Substitutions in a nanobody directed at an alphaproteobacterial nuclease

Target, a nuclease from Alphaproteobacteria: MPAYLQNGSRFTGPVSYVGDGDSLCVALGASTDRWVEVRLEDFYAPELHAPGGAQAKAALERIASGKTISCIADHQSHDRVVARCALGGRSVGDMMRAAGISEGGNGR

Starting nanobody, numbered sequentially: QVQLVESGGALVQPGGSLRLSCAASGFIFGSFRKRWYRQAPGKEREWVAGMQNNGALISYEDSVKGRFTISRDDARNTVYLQMNSLKPEDTAVYYCNVRGPDEYWGQGTQVTVSS

Modelled complex:
């Protein structure tokens, strides 16, 4: 397992894309073999194609797309790294809630 | 313009092996997570295996772990599913899926394991 996937590891890079309202890709280098797909640990969005999913994705795009974020990895979930991420010292999850995006569920 | 074309599905005996291929075009292959799903008759489509954009974080559904292997060939823009020790319960239509900024599905390939 790469070092950036170990519990507590910090990694930083630009957000190359947003997958949905709680998923984004952090580019740790120019080559796509250095790109990391992240699921946000502290925000639970509706699925992309469910009611509210597109709005949640758009909000995360406005907040994070193209910006450099810093994340602390917690664990692997399927093909994603679960991490808590921050932008300028603010939690991205908190920024989503401040933007008025309702979370989609029970925190699974 | 995006295309995912699965191939390699066949009728096999229990204990047999198959290798499924998913040839991709029309997108940046390295920017997408690669996944295999399957759907048996009368059941919901279920996730089988996946890998992160760069081939890391490989994971499997519990019932196929140790028998199935997901892999990729970047030069050919192709993802594979090697299926060994096949069982009748593996009978399903197998779908290639990629997920990144968008999500795309292939048309599916039929795998039948008959005793």
């Amino acid at each position: 397992m790469p070092a950036y996937l170990q519990n507590g590891s910090r990694f930083t890079g630009p957000v190359s894309y947003v997958g949905d309202g709680d998923s984004l890709c952090v580019a740790l280098g120019a080559s796509t073999d250095r790109w990391v797909e992240v699921r946000l640990e502290d925000f639970y969005a509706p699925e992309l194609h469910a009611p509210g999913g597109a709005q949640a994705k758009a909000a995360l795009e406005r907040i994070a797309s193209g910006k450099t974020i810093s994340c602390i990895a917690d664990h692997q979930s399927h093909d994603r790294v679960v991490a808590r991420c921050a932008l300028g010292g603010r939690s991205v999850g908190d920024m989503m809630r401040a933007a008025g995006i309702s979370e989609g569920g029970n925190g699974r | 313009q995006v295309q995912l074309v699965e191939s390699g599905g066949a009728l096999v005996q229990p204990g047999g092996s198959l290798r499924l291929s998913c040839a991709a075009s029309g997108f940046i292959f390295g920017s997408f997570r690669k996944r295999w799903y399957r759907q048996a008759p009368g059941k919901e489509r279920e996730w089988v295996a996946g890998m992160q954009n760069n081939g890391a974080l490989i994971s499997y559904e519990d019932s196929v772990k140790g028998r199935f292997t997901i892999s990729r060939d970047d030069a050919r823009n192709t993802v594979y599913l090697q299926m060994n020790s096949l069982k009748p319960e593996d009978t399903a239509v197998y779908y290639c899926n990629v997920r990144g900024p968008d999500e795309y599905w292939g048309q599916g390939t039929q795998v039948t394991v008959s005793s």

All structures and binding outcomes described here were computed, not measured.

1. The first round tested Ile58Arg + Arg99Gly + Pro101Asn in the starting nanobody, a baseline with no reliable pose and thus no assignable contacts. With these substitutions in place, predicted binding fell. The variant also lacked a reliable pose, leaving the decline unexplained.

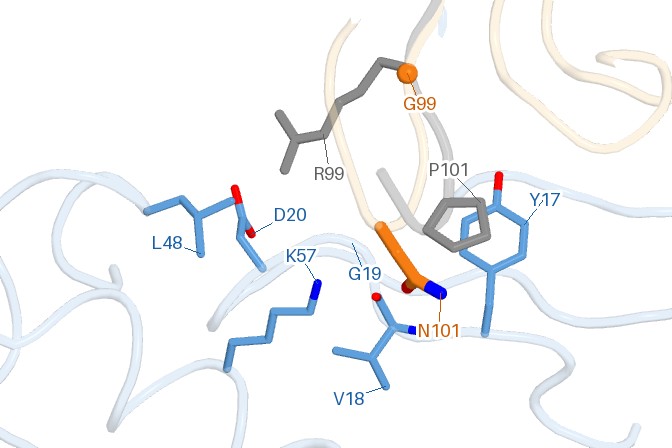
Pro101Asn and Arg99Gly (old side chains gray, new orange) with target Tyr17, Asp20 and Lys57 (blue). Only one of the repeated predictions is pictured each time, with dashes for its possible hydrogen bonds; the text follows the consensus of the predictions, so the two can differ.

2. Gly30Asn + Ser31Ile altered CDR1 of the same unplaced baseline. The prediction was enhanced binding, and both substitutions were carried forward. In the pose that emerged, binder Ile31 lay against target Thr32 and Trp35 and hydrogen-bonded through its backbone to Tyr17, while binder Asn30 grazed Thr32. A hydrophobic side chain beside Trp35 may have anchored the loop, although neither substitution was isolated.

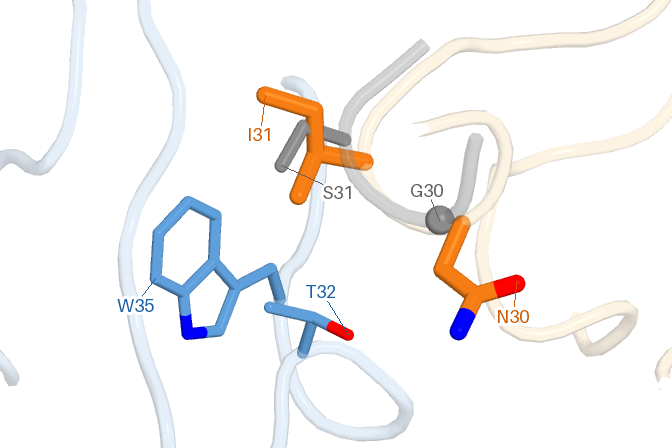
Ser31Ile and Gly30Asn with target Thr32 and Trp35.

3. Ile31Val + Asn53Leu + Leu57Ile shortened binder Ile31 and changed two CDR2 residues: Asn53, resting on target Trp35, and Leu57, contacting target Met1, Leu5, Gln76, Asp79 and Arg80. Introducing them produced a decline in predicted binding, and the baseline stood. No dependable pose remained to indicate the cause.

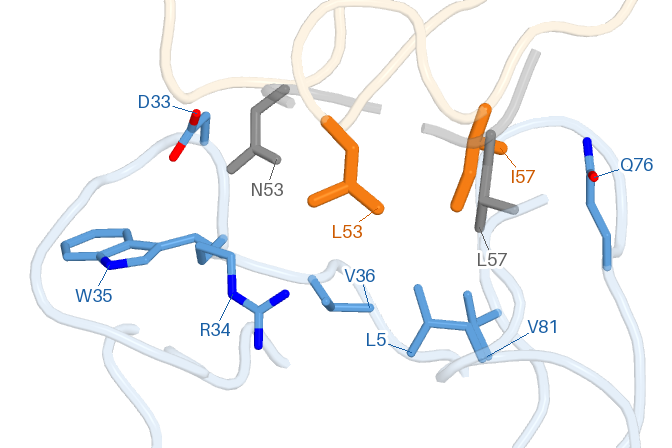
Leu57Ile and Asn53Leu with target Leu5, Trp35 and Gln76.

4. Asn30Ser + Ile31Val + Asn53Leu changed binder residues facing target Tyr17, Thr32 and Trp35. Following these substitutions, the modelled complex showed impaired binding, and they were dropped. The pose again became uncertain, casting suspicion on the two substitutions shared with round 3 without separating them.

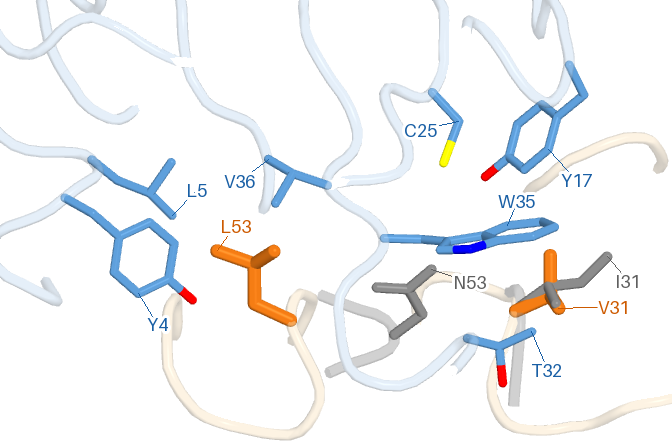
Asn53Leu and Ile31Val, laid onto the baseline pose, with target Tyr17, Thr32 and Trp35.

5. Asn30Ser + Leu57Ile + Ile58Phe replaced the broadly contacting binder Leu57, along with Asn30 and Ile58, which brushed target Thr32 and Gln76, respectively. The computed verdict was stabilizing, and this became the baseline. Binder Ser30 still brushed Thr32, Ile57 met target Leu5 and Val36, and the Phe58 backbone hydrogen-bonded to Gln76. Binder Arg33 gained a salt bridge to target Glu37 and binder Asn53 a hydrogen bond to the Thr32 backbone, while binder Asn54 and Ser59 lost bonds to the target backbone. The benefit probably reflected a resettling of the whole interface.

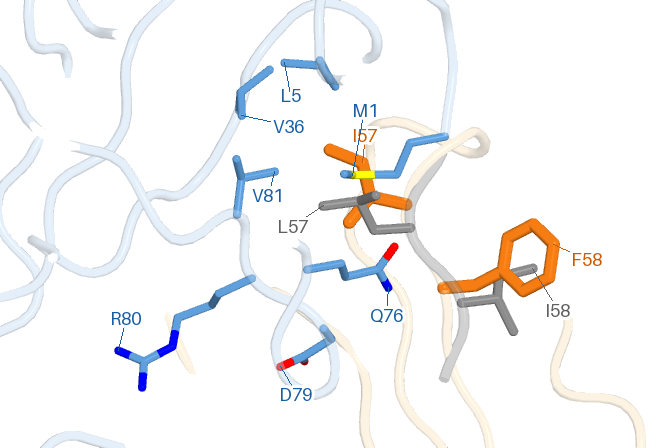
Leu57Ile and Ile58Phe with target Leu5, Val36 and Gln76.

6. Arg99Gly + Gly100Asn changed CDR3, where Arg99 formed a salt bridge with target Asp20 and Gly100 lightly touched target Tyr17, Gly19 and Glu37. With the pair in place, predicted binding fell sharply, and it was rejected. The nanobody could no longer be placed reliably, plausibly through loss of the charge pair or crowding at position 100.

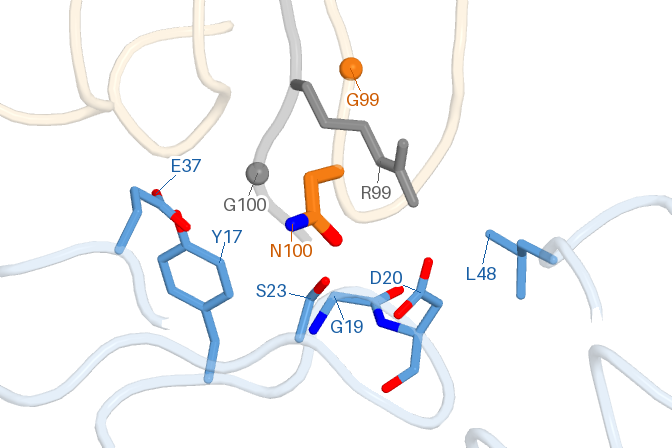
Gly100Asn and Arg99Gly with target Tyr17, Asp20 and Glu37.

7. Phe58Asp + Ser59Asp + Arg99Gln replaced the binder's partners for target Gln76, His78 and Asp20, respectively. The prediction was greatly reduced binding, so the baseline stayed. No credible pose resulted. Adding carboxylates while removing a positive charge probably clashed with a target surface bearing Asp20, Glu37 and Asp79.

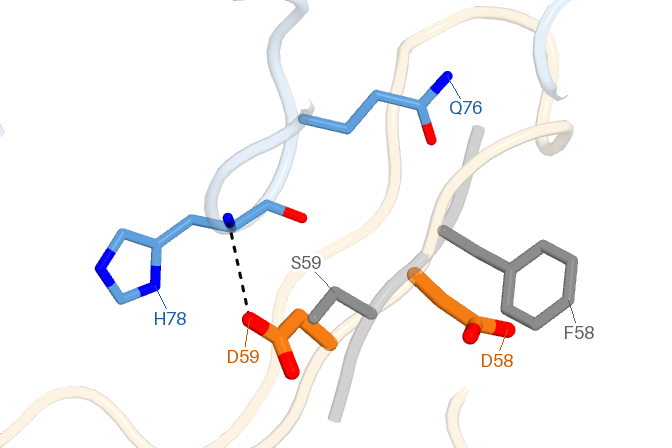
Ser59Asp and Phe58Asp with target Gln76 and His78.

8. Ser30Asn + Asn54Ser altered binder Ser30, which grazed target Thr32, and Asn54, which hydrogen-bonded to target Tyr4 and lay against Asp33. Introducing them lowered predicted binding, and neither was kept. Binder Asn30 retained the light contact and Gln52 gained one with target Asp79, but Ser54 only skimmed target Asp33 and Trp35. Serine may have been too short to preserve the hydrogen bond.

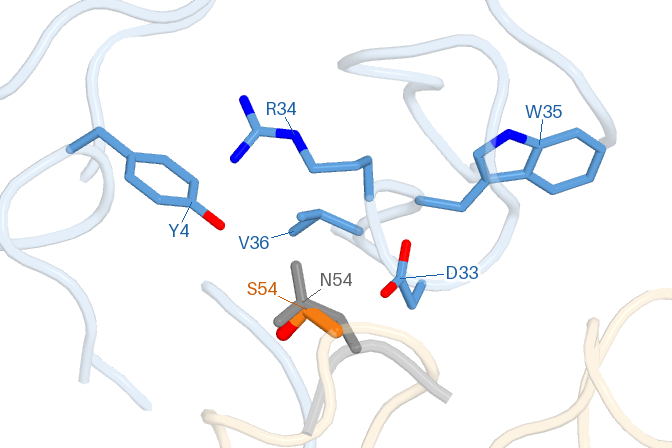
Asn54Ser with target Tyr4, Asp33 and Trp35.

9. Ala56Gly + Ser59Ile + Pro101Asp changed residues resting on target Pro2, His78 and Tyr17, respectively; the binder's Pro101 backbone also hydrogen-bonded to target Lys57. Afterward, the modelled complex showed severely impaired binding, and the set was discarded. The pose was unresolved, though looser loops or added negative charge could have contributed.

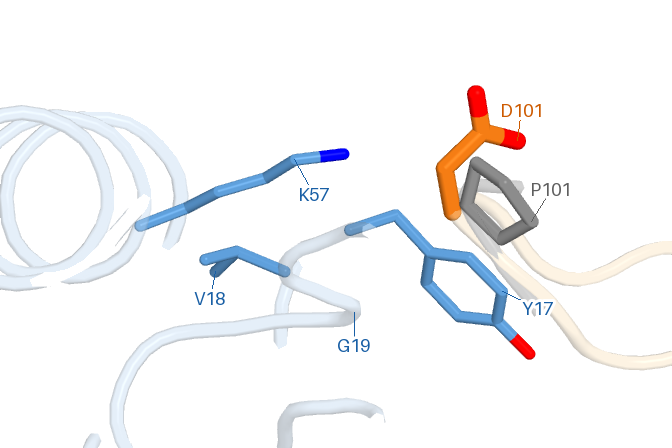
Pro101Asp with target Tyr17 and Lys57.

10. Ile31Val + Ala56Leu altered binder Ile31, which touched target Trp35 and backbone-bonded to Tyr17, and binder Ala56, which sat on target Pro2. The pair was predicted to be stabilizing and entered the baseline. Val31 nestled against Tyr17 and Trp35 without the backbone bond, and Leu56 stayed on Pro2. Binder Ser30 gained a hydrogen bond to target Thr32, and target Asp79 gained a salt bridge from binder Arg35 and contact with binder Trp47. These gains apparently outweighed binder Ile57 leaving target Leu5. Valine's acceptability here pointed toward Asn53Leu as the liability in rounds 3 and 4.

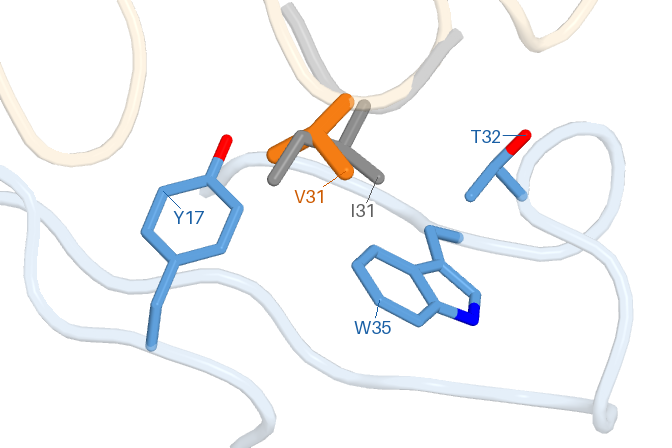
Ile31Val with target Tyr17, Thr32 and Trp35.

11. Arg33Asn + Gly50Phe + Asp102Glu replaced binder Arg33, salt-bridged to target Glu37 and Asp79 despite nearby target Arg80, and two residues that grazed target Asp79 and Leu48. With these in place, predicted binding fell steeply, and the baseline held. No reliable pose survived; lost charge pairing and new bulk at position 50 were both plausible causes.

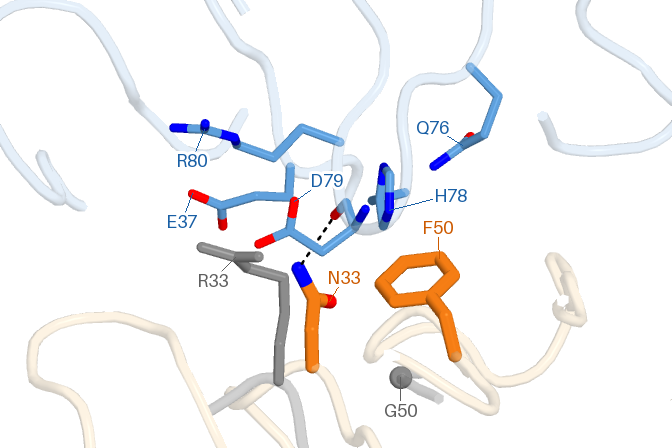
Arg33Asn and Gly50Phe with target Glu37, Asp79 and Arg80.

12. Arg33Asn + Phe58Asn replaced the same arginine together with binder Phe58, whose backbone bonded to target Gln76. The prediction was much weaker binding, and the variant, which had no trustworthy pose, was set aside. This second large loss involving Arg33Asn suggested that the salt bridges mattered, although that substitution was never tested alone.

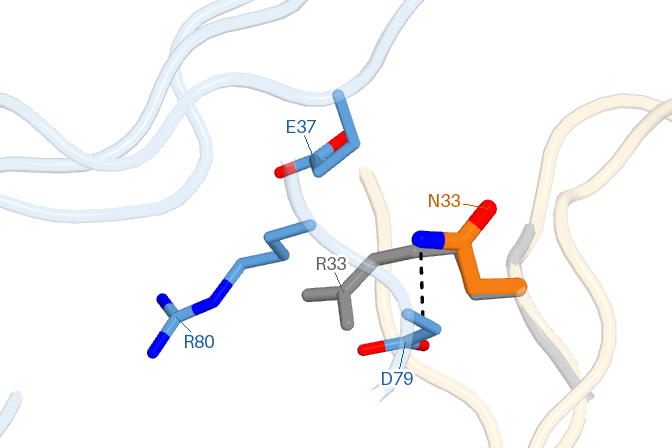
Arg33Asn with target Glu37, Asp79 and Arg80.

13. Val31Tyr + Met51Asn changed binder Val31, seated against target Tyr17 and Trp35, and binder Met51, marginally touching target Asp79. Introducing them brought a large decline in predicted binding, and both were dropped. The pose became indeterminate. Tyrosine may have been too bulky for a site that accepted valine and isoleucine.

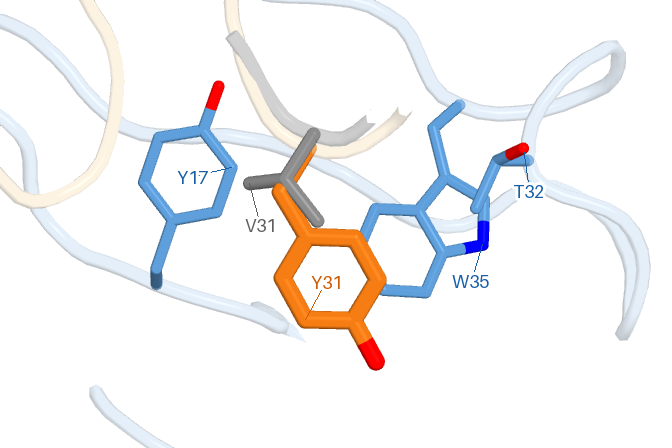
Val31Tyr with target Tyr17, Thr32 and Trp35.

14. Asn53Met + Phe58Leu replaced binder residues hydrogen-bonded to target Thr32 and Gln76, respectively. Following the change, the modelled complex showed greatly impaired binding, and the baseline was retained. Binder Leu58 kept the backbone bond, but Met53 left Thr32 for target Tyr17, Cys25, Trp35 and Val36. Binder Ser30 lost its bond to Thr32 and Val31 its contact with Tyr17, while Arg35 no longer lay against target Asp79. A hydrophobic residue at 53 probably displaced its neighbours, consistent with the leucine variants.

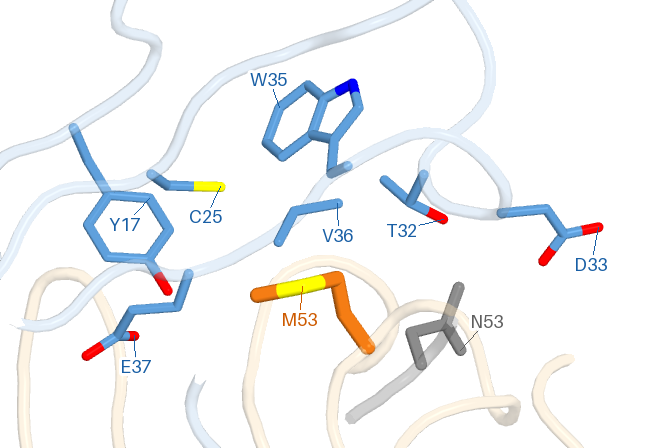
Asn53Met with target Tyr17, Cys25, Thr32 and Trp35.

15. Met51His + Gln52Ile altered binder Met51, which brushed target Asp79, and Gln52, which hydrogen-bonded to the target backbone at Glu37 and Asp79. The computed verdict was strongly destabilizing, and neither was adopted. His51 still brushed Asp79, whereas Ile52 met target Leu5 and Gln76, and surrounding contacts shifted. Isoleucine's inability to form side-chain hydrogen bonds was a likely factor.

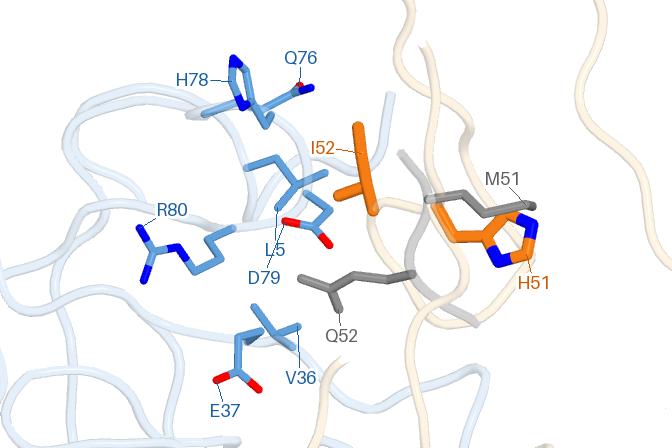
Gln52Ile and Met51His with target Leu5, Glu37, Gln76 and Asp79.

16. Arg35His + Arg99Lys replaced the binder arginines paired with target Asp79 and Asp20. With both in place, predicted binding dropped sharply, and the baseline remained. The variant could not be positioned with confidence. Histidine is mostly neutral and lysine lacks arginine's forked head, so either salt bridge might have suffered.

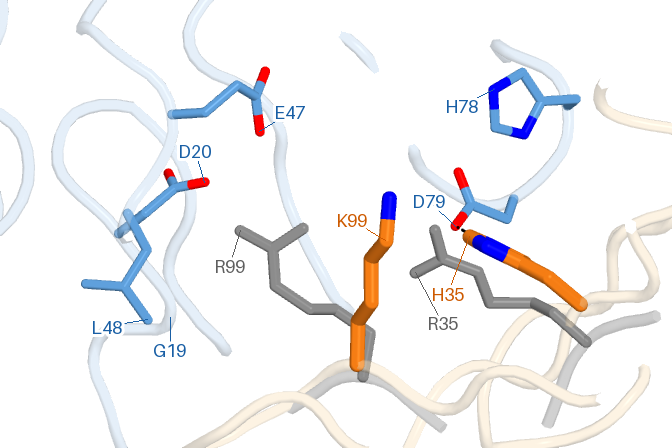
Arg99Lys and Arg35His with target Asp20 and Asp79.

17. Ser30Asp + Pro101Ser changed binder Ser30, hydrogen-bonded to target Thr32, and Pro101, which engaged target Tyr17 and Lys57. The prediction was far weaker binding, and the pair was rejected. Ser101 preserved proline's contacts, but Asp30 merely grazed Thr32. Binder Ile57 regained target Leu5, yet binder Val31 left Tyr17, and target Asp79 lost its salt bridge with binder Arg35 and its contact with Trp47. A charge at 30 or a more flexible CDR3 may have shifted the pose.

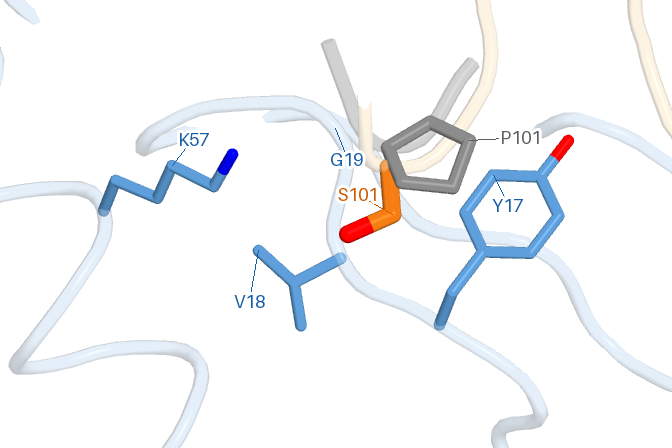
Pro101Ser with target Tyr17 and Lys57.

The best design came from round 10. It carried Gly30Ser + Ser31Val + Ala56Leu + Leu57Ile + Ile58Phe and was predicted to bind far better than the starting nanobody.

Final sequence: QVQLVESGGALVQPGGSLRLSCAASGFIFSVFRKRWYRQAPGKEREWVAGMQNNGLIFSYEDSVKGRFTISRDDARNTVYLQMNSLKPEDTAVYYCNVRGPDEYWGQGTQVTVSS

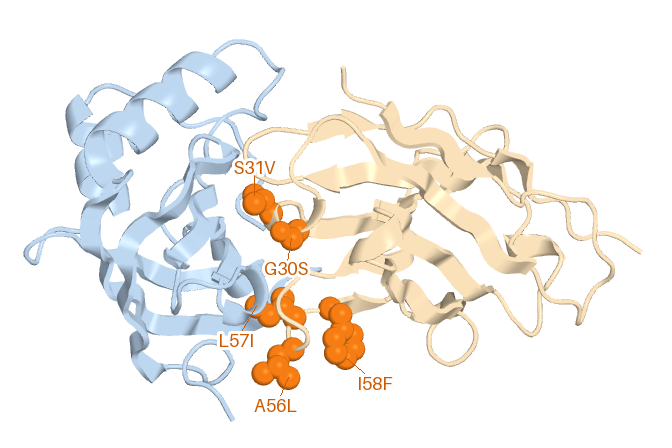
The final complex, with the target pale blue, the binder pale orange and side chains differing from the start as orange spheres.

Because substitutions were always combined, preferences at single positions remained inferences. The predictions favored binder arginines at 33, 35 and 99, facing target Glu37, Asp79 and Asp20. They also favored neutral hydrogen-bonding side chains: binder Ser30 and Asn53 for target Thr32, and binder Gln52 and Asn54 for the target backbone. Hydrophobic contact came from a compact, branched residue at 31 against target Tyr17 and Trp35, supported by binder Trp47, Leu56, Ile57 and Pro101, while binder Phe58 bonded through its backbone. The predictions disfavored variants that replaced those arginines, added acidic residues, placed a bulky ring at 31, shortened residue 54, or made 52 or 53 hydrophobic.